User: An arginine juts from a helix of my target, a bacterial nuclear transport factor 2 family protein, with a glutamate one turn away. What does a nanobody need to bind there?

Target: MASAVDLWHQCVENASLNPEMMTEDVVFHSPYVYTPIKGKINVSRYLEAAGMVFLNSNFRYIEEIIGDKQACLVFEVTINDLYVNGVDYLIWNDQQKLTEIRVFIRPFEALNEIKKFMVKYL

Starting nanobody: AVQLQASGGGFVQPGGSLRLSCAASGFTFKNYDMGWFRQAPGKEREFVSYILRFFGWTYYEDSVKGRFTISRDNSKNTVYLQMNSLRAEDTATYYCAAERFDLDNNPPITYWGQGTQVTVSS

The two are predicted to dock like this:
Amino acid sequence: MASAVDLWHQCVENASLNPEMMTEDVVFHSPYVYTPIKGKINVSRYLEAAGMVFLNSNFRYIEEIIGDKQACLVFEVTINDLYVNGVDYLIWNDQQKLTEIRVFIRPFEALNEIKKFMVKYL
Amino acid sequence: AVQLQASGGGFVQPGGSLRLSCAASGFTFKNYDMGWFRQAPGKEREFVSYILRFFGWTYYEDSVKGRFTISRDNSKNTVYLQMNSLRAEDTATYYCAAERFDLDNNPPITYWGQGTQVTVSS
């Protein structure tokens, strides 16, 4: 059984979603708006849009803190000369399926501009 | 005007196969997620399959996994549903849909086709 973190890395590296990596009722908390995105298909749409914004550049994970059923994956990327530093906070169940994804981004000026780019792909 | 024209339905025996096509016009096809839904008489319309617009990630309702395959051809503005190992319970009107989300939780923009009848009977 592949770990949730391994499946997440495969998705990021290959722009390739494993349908079994998330539960049907997974919840995604974006860094831009309060209201969470619920459901595997809706979360997948958002992750695809994020892939268009983040994965066509020099995205990399620089630090990873992995617990029993949760992980913080710290990333850096430069998008249109904007420095972006953020955390992908992942929570999974006993079957190694993601149940919750939460993203944090700094600095503030990057957050504002990245939201505009995400809208293009949603 | 937006048009989604589904075709390829028909009468088929259990265990048989059909390939549905949905030709789209009036919008930029490559910017929309595409899906198939079905509605049997007296029942609510239900999700069948979905394919995302950028990386082509696919999703299937549990009862059709392994039997149905969704695909898209952006050069022909067409989405397909290959249906194999058909069963009586697959009998329904099949509708294609085009959807686009936005990040601010506005209702998605959804366009529906007219539907094509699939009848699976001995």

Model: That is the target's Arg45, which starts in salt bridges with the binder's Asp33 and Glu99, while CDR2 gathers around the glutamate, Glu48. Numbering runs sequentially along each chain and follows no antibody scheme. Every structure and outcome here comes from computation, with nothing measured in an experiment.

User: What does mutating the binder's Leu52 to Asn, in CDR2, do?

Model: Predicted affinity is far lower. Leu52 lies against the target's Ser44, Arg45 and Glu48, and with asparagine the binder cannot be placed reliably. A polar amide is probably a poor substitute for a hydrocarbon fitted against this helix.

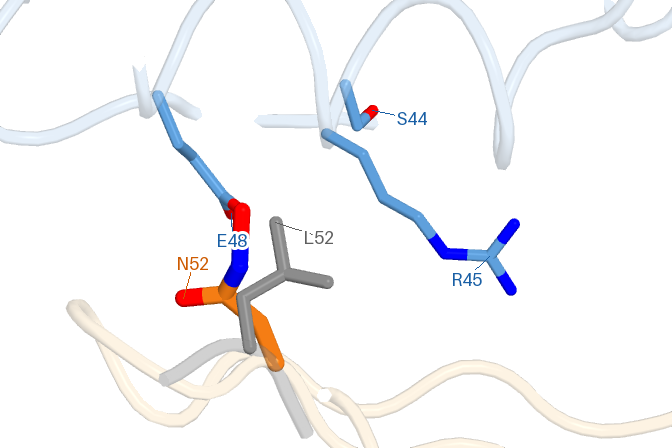
Leu52 to Asn, with the old side chain gray, the new one orange, and target Ser44, Arg45 and Glu48 blue. Dashes in these pictures mark polar contacts in a single prediction; the description keeps to bonds found in a majority of the models.

User: And Leu52 to Ile with Phe54 to Tyr?

Model: This mutant is predicted to bind far worse, again without a dependable binding arrangement. In the starting design, Phe54 rests on the target's Glu48, Met52 and Tyr121. Isoleucine branches closer to the backbone than leucine and may fit badly, though neither mutation is isolated.

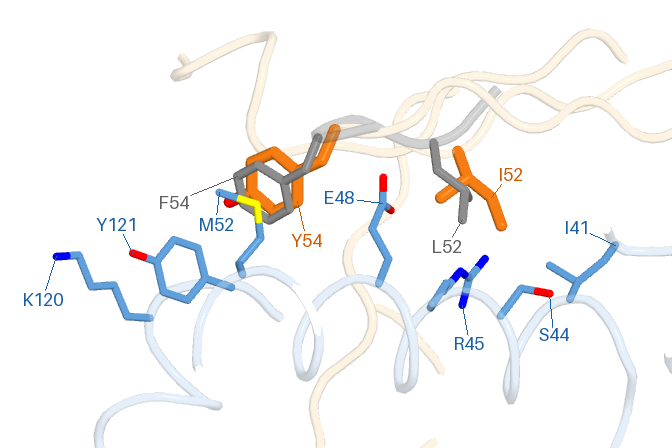
Leu52 to Ile and Phe54 to Tyr, with target Ser44, Arg45, Glu48, Met52 and Tyr121.

User: What about Phe54 to Tyr with Phe101 to Asp, in CDR3?

Model: Predicted affinity is higher, making this the best design so far. Tyr54 keeps the ring's contacts and adds a hydrogen bond to the backbone of target Tyr121. Asp101 only grazes target Asn42 and Arg45, which Phe101 lay against. Neither mutation can take sole credit, but the tolerance of Tyr54 points to Ile52 as the previous mutant's problem.

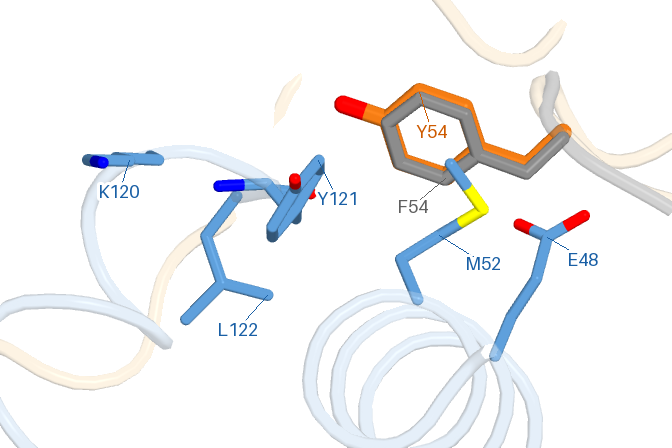
Phe54 to Tyr, with target Glu48, Met52, Lys120, Tyr121 and Leu122.

User: Suppose Asp101 goes back to Phe, along with Pro108 to Lys in CDR3?

Model: The pair is predicted to bind better, and both carry forward alongside Tyr54. Phe101 leans on target Arg45 and forms a hydrogen bond with target Leu122, backbone to backbone. Pro108 had no steady contact, and Lys108 merely brushes target Val119, so any contribution may come through loop shape. The binder's Arg53 gains hydrogen bonds to the backbone of target Tyr121 and Leu122, while Tyr54 loses its bond to Tyr121.

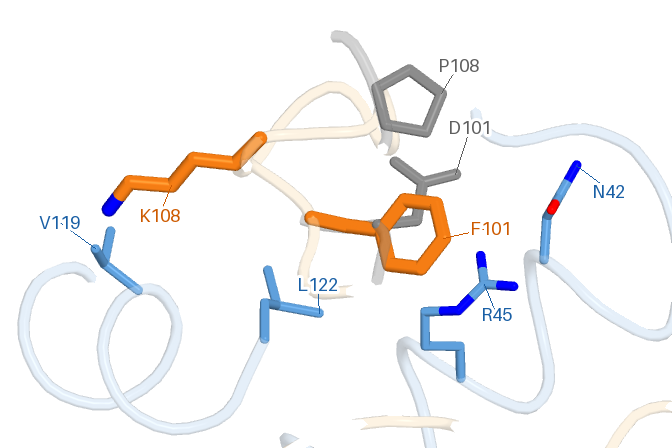
Asp101 to Phe and Pro108 to Lys, with target Asn42, Arg45, Val119 and Leu122.

User: How does Arg100 to Tyr, in CDR3, fare?

Model: Predicted affinity is much lower, so Arg100 stays. The arginine hydrogen-bonds to the backbone of target Lys120 and lies along Leu122, whereas tyrosine hardly reaches the target. The binder's Phe101 also loses its backbone bond. A long, flexible donor seems suited to holding the target's C-terminal end.

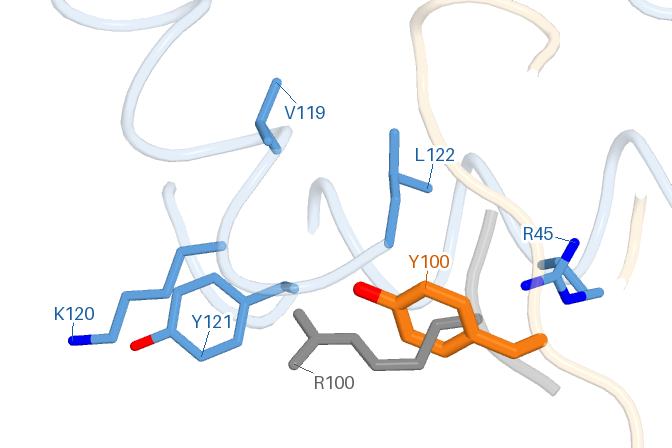
Arg100 to Tyr, with target Arg45, Val119, Lys120, Tyr121 and Leu122.

User: What happens with Tyr54 to Trp plus Phe101 to Leu?

Model: Predicted affinity is about unchanged, and neither is kept. Trp54 covers the same target residues and adds a hydrogen bond to the backbone of Tyr121. Leu101 still meets target Arg45 but lacks the bond to Leu122. Both positions appear to accept other bulky side chains, although a gain could be masking a loss.

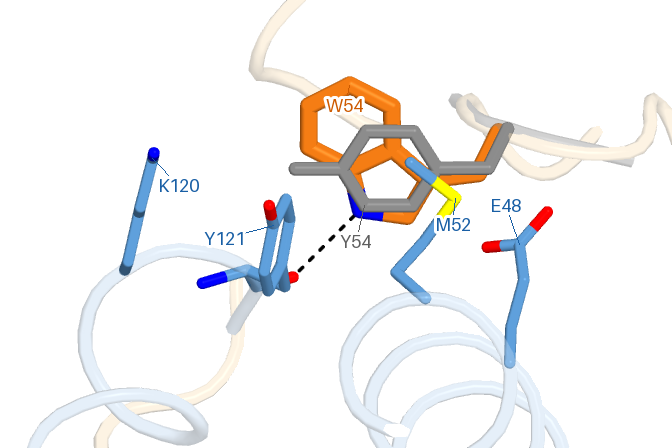
Tyr54 to Trp, with target Glu48, Met52, Lys120 and Tyr121.

User: And Asn105 to Gly, in CDR3?

Model: It is predicted to bind better and becomes the best design so far. Asn105 touched target Ile37 and hydrogen-bonded to Asn42 and Arg45, while glycine only skims Ile37. The contacts do not explain the gain. Glycine may let the loop turn with less strain.

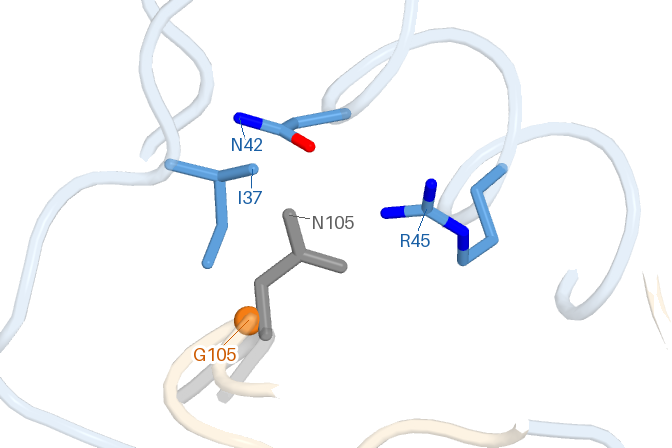
Asn105 to Gly, with target Ile37, Asn42 and Arg45.

User: What does Leu103 to Thr do in that loop?

Model: The mutant is predicted to bind far worse. Leu103 nestles among the target's Tyr32, Val33, Lys115 and Val119, with its backbone hydrogen-bonded to Tyr46. Threonine manages only a glancing contact with target Leu122, and is probably too short and polar for this largely nonpolar patch.

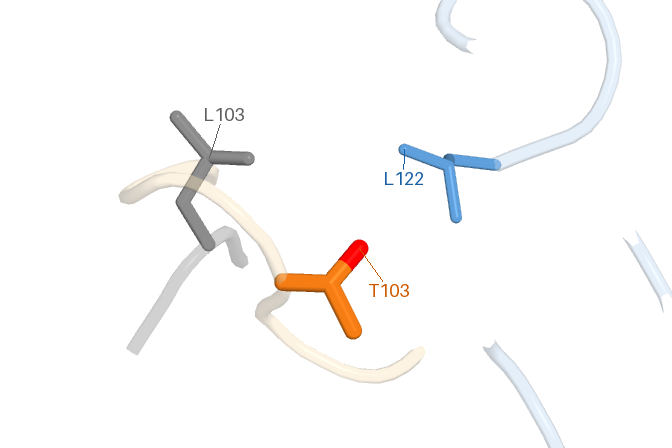
Leu103 to Thr near target Leu122, with the old binder laid onto the new pose.

User: How about Tyr54 to Phe with Asp104 to Thr, in CDR3?

Model: Predicted affinity is lower, so both are dropped. Phe54 makes the same contacts as tyrosine, but Thr104 loses the aspartate's packing and hydrogen bond with target Thr35. That suggests position 104 is responsible, without excluding a role for the tyrosine hydroxyl.

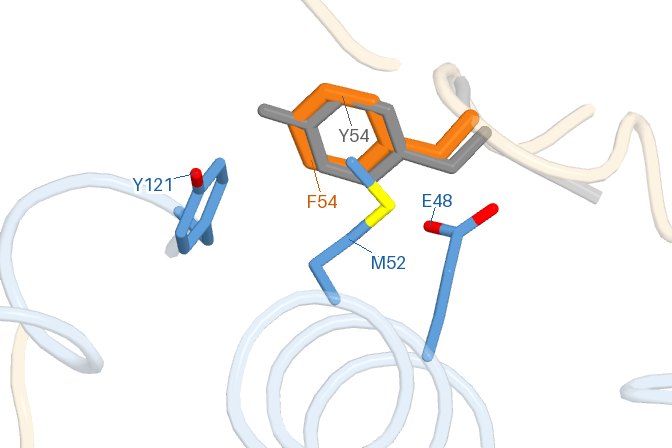
Tyr54 to Phe, with target Glu48, Met52 and Tyr121.

User: And Tyr59 to Asn, in CDR2, with Asp104 to Asn?

Model: This pair is predicted to bind worse than the best design so far. Tyr59 spans the target's Pro19, Lys40, Ile41 and Ser44 and hydrogen-bonds to that serine, while Asn59 reaches only Ile41. Asn104 preserves the contacts with target Thr35. The missing ring is the likelier cause, though the lost charge at 104 could matter.

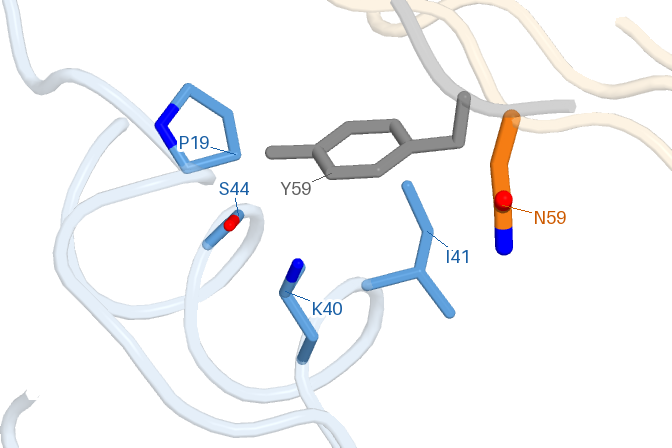
Tyr59 to Asn, with target Pro19, Lys40, Ile41 and Ser44.

User: What comes of Asp102 to Val, in CDR3?

Model: Predicted affinity is far lower. Direct contacts offer little explanation, since aspartate scarcely meets target Tyr46 and Leu122, and valine just grazes Leu122. However, the binder's Arg53 and Arg100 both stop resting on Leu122, and Arg100 loses its bond to target Lys120. Asp102 may help organize the loop and those arginines.

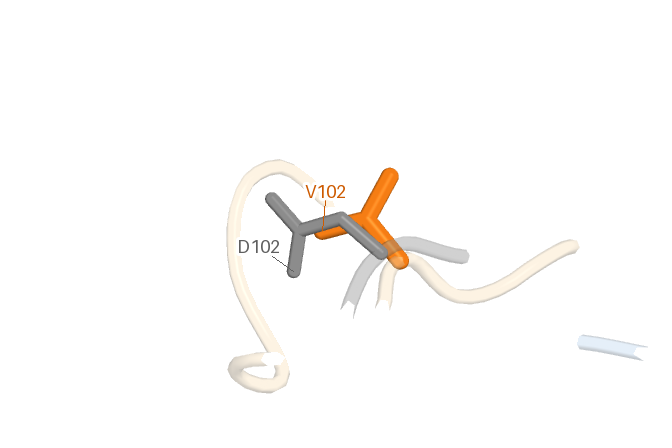
Asp102 to Val, with no target residue near enough to be drawn.

User: What about Leu103 to Val together with Asp104 to His?

Model: Together they are predicted to bind far worse. Val103 touches target Tyr46 and Leu122 instead of the patch that leucine occupied, and His104 gives up the bond to target Thr35. Hydrophobicity without leucine's reach may be insufficient, but either mutation could contribute.

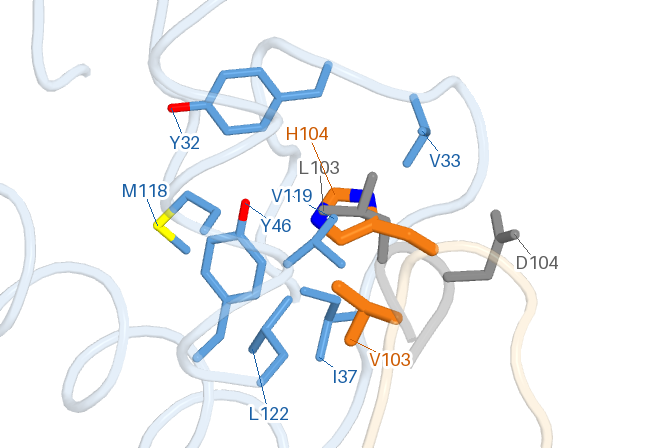
Leu103 to Val and Asp104 to His, with target Tyr32, Val33, Tyr46, Val119 and Leu122.

User: How does Trp57 to Lys, in CDR2, compare?

Model: Its predicted affinity is lower, so Trp57 remains. Tryptophan spreads across the target's Ser16, Leu17, Ser44 and Glu48. Lysine instead hydrogen-bonds to Ser16 and the backbone of Leu17, which apparently cannot make up for the broad ring. It forms no salt bridge with Glu48 despite the opposite charge.

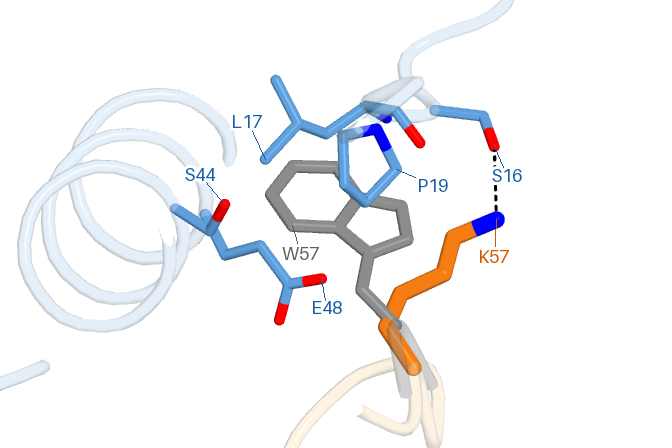
Trp57 to Lys, with target Ser16, Leu17, Pro19, Ser44 and Glu48.

User: And Tyr54 to Gly with Phe101 to Tyr?

Model: The mutant is predicted to bind much worse. Gly54 retains the backbone hydrogen bond to target Glu48 but has no side chain to cover Glu48, Met52 and Tyr121. Tyr101 keeps phenylalanine's contacts and adds a hydrogen bond to target Arg45, so removing the ring at 54 is the more plausible cause.

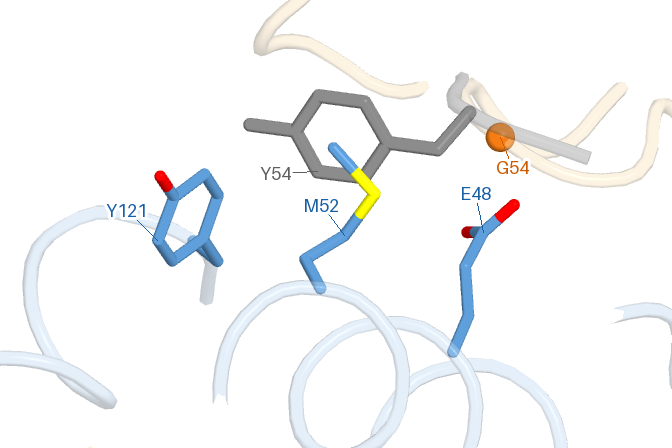
Tyr54 to Gly, with target Glu48, Met52 and Tyr121.

User: What do Phe101 to Glu and Asp104 to Phe do?

Model: Predicted affinity is far lower. Glu101 gains a salt bridge with target Arg45 but loses the backbone bond to Leu122. Phe104 trades target Thr35 for Val33, Lys115 and Val119, where it may compete with the binder's Leu103. The binder's Arg53 and Arg100 also lose bonds to the target's C-terminal backbone, and the new contacts seem not to repay these losses.

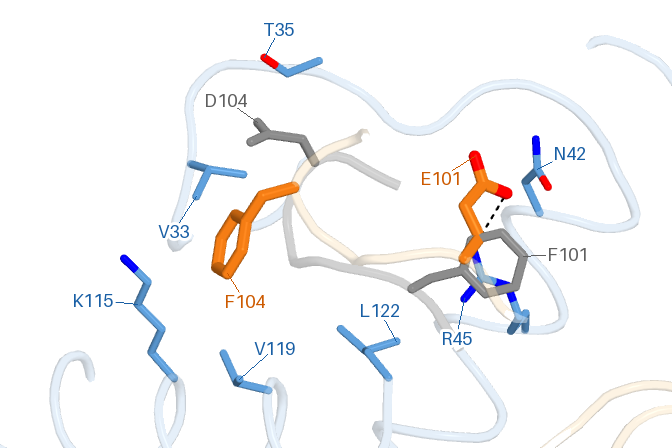
Phe101 to Glu and Asp104 to Phe, with target Val33, Thr35, Arg45, Lys115, Val119 and Leu122.

User: Which design is best overall?

Model: The one carrying Phe54 to Tyr, Asn105 to Gly and Pro108 to Lys, with Phe101 restored. It is predicted to bind far better than the start, and its interface is modelled with confidence.

Final nanobody: AVQLQASGGGFVQPGGSLRLSCAASGFTFKNYDMGWFRQAPGKEREFVSYILRYFGWTYYEDSVKGRFTISRDNSKNTVYLQMNSLRAEDTATYYCAAERFDLDGNPKITYWGQGTQVTVSS

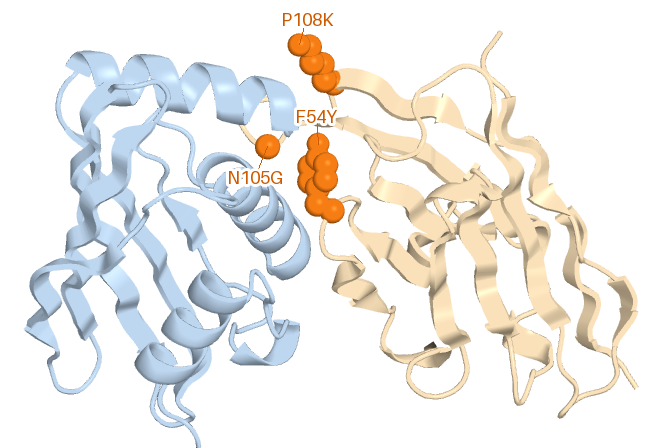
The whole final complex, with the target pale blue, the binder pale orange, and side chains that differ from the start as orange spheres.

User: So what does this target want from a binder?

Model: The predictions favor broad nonpolar and aromatic cover from CDR2 over the target helix bearing Arg45 and Glu48. On the binder, that means leucine at 52, an aromatic ring at 54, tryptophan at 57 and probably tyrosine at 59. Phe55 adds packing and Asp33 pairs with target Arg45, though neither is varied.

In CDR3, they favor Arg100 holding the target's C-terminal end alongside Arg53 from CDR2, a bulky residue such as phenylalanine at 101, and leucine at 103 for the patch around target Val33 and Val119. Aspartate is preferred at 102 and glycine at 105, perhaps for loop shape, and Asp104 appears useful beside target Thr35.

They disfavor shrinking the large contact residues, placing side chains that branch near the backbone at 52, 102 or 103, and giving up established packing or backbone bonds for a new polar contact.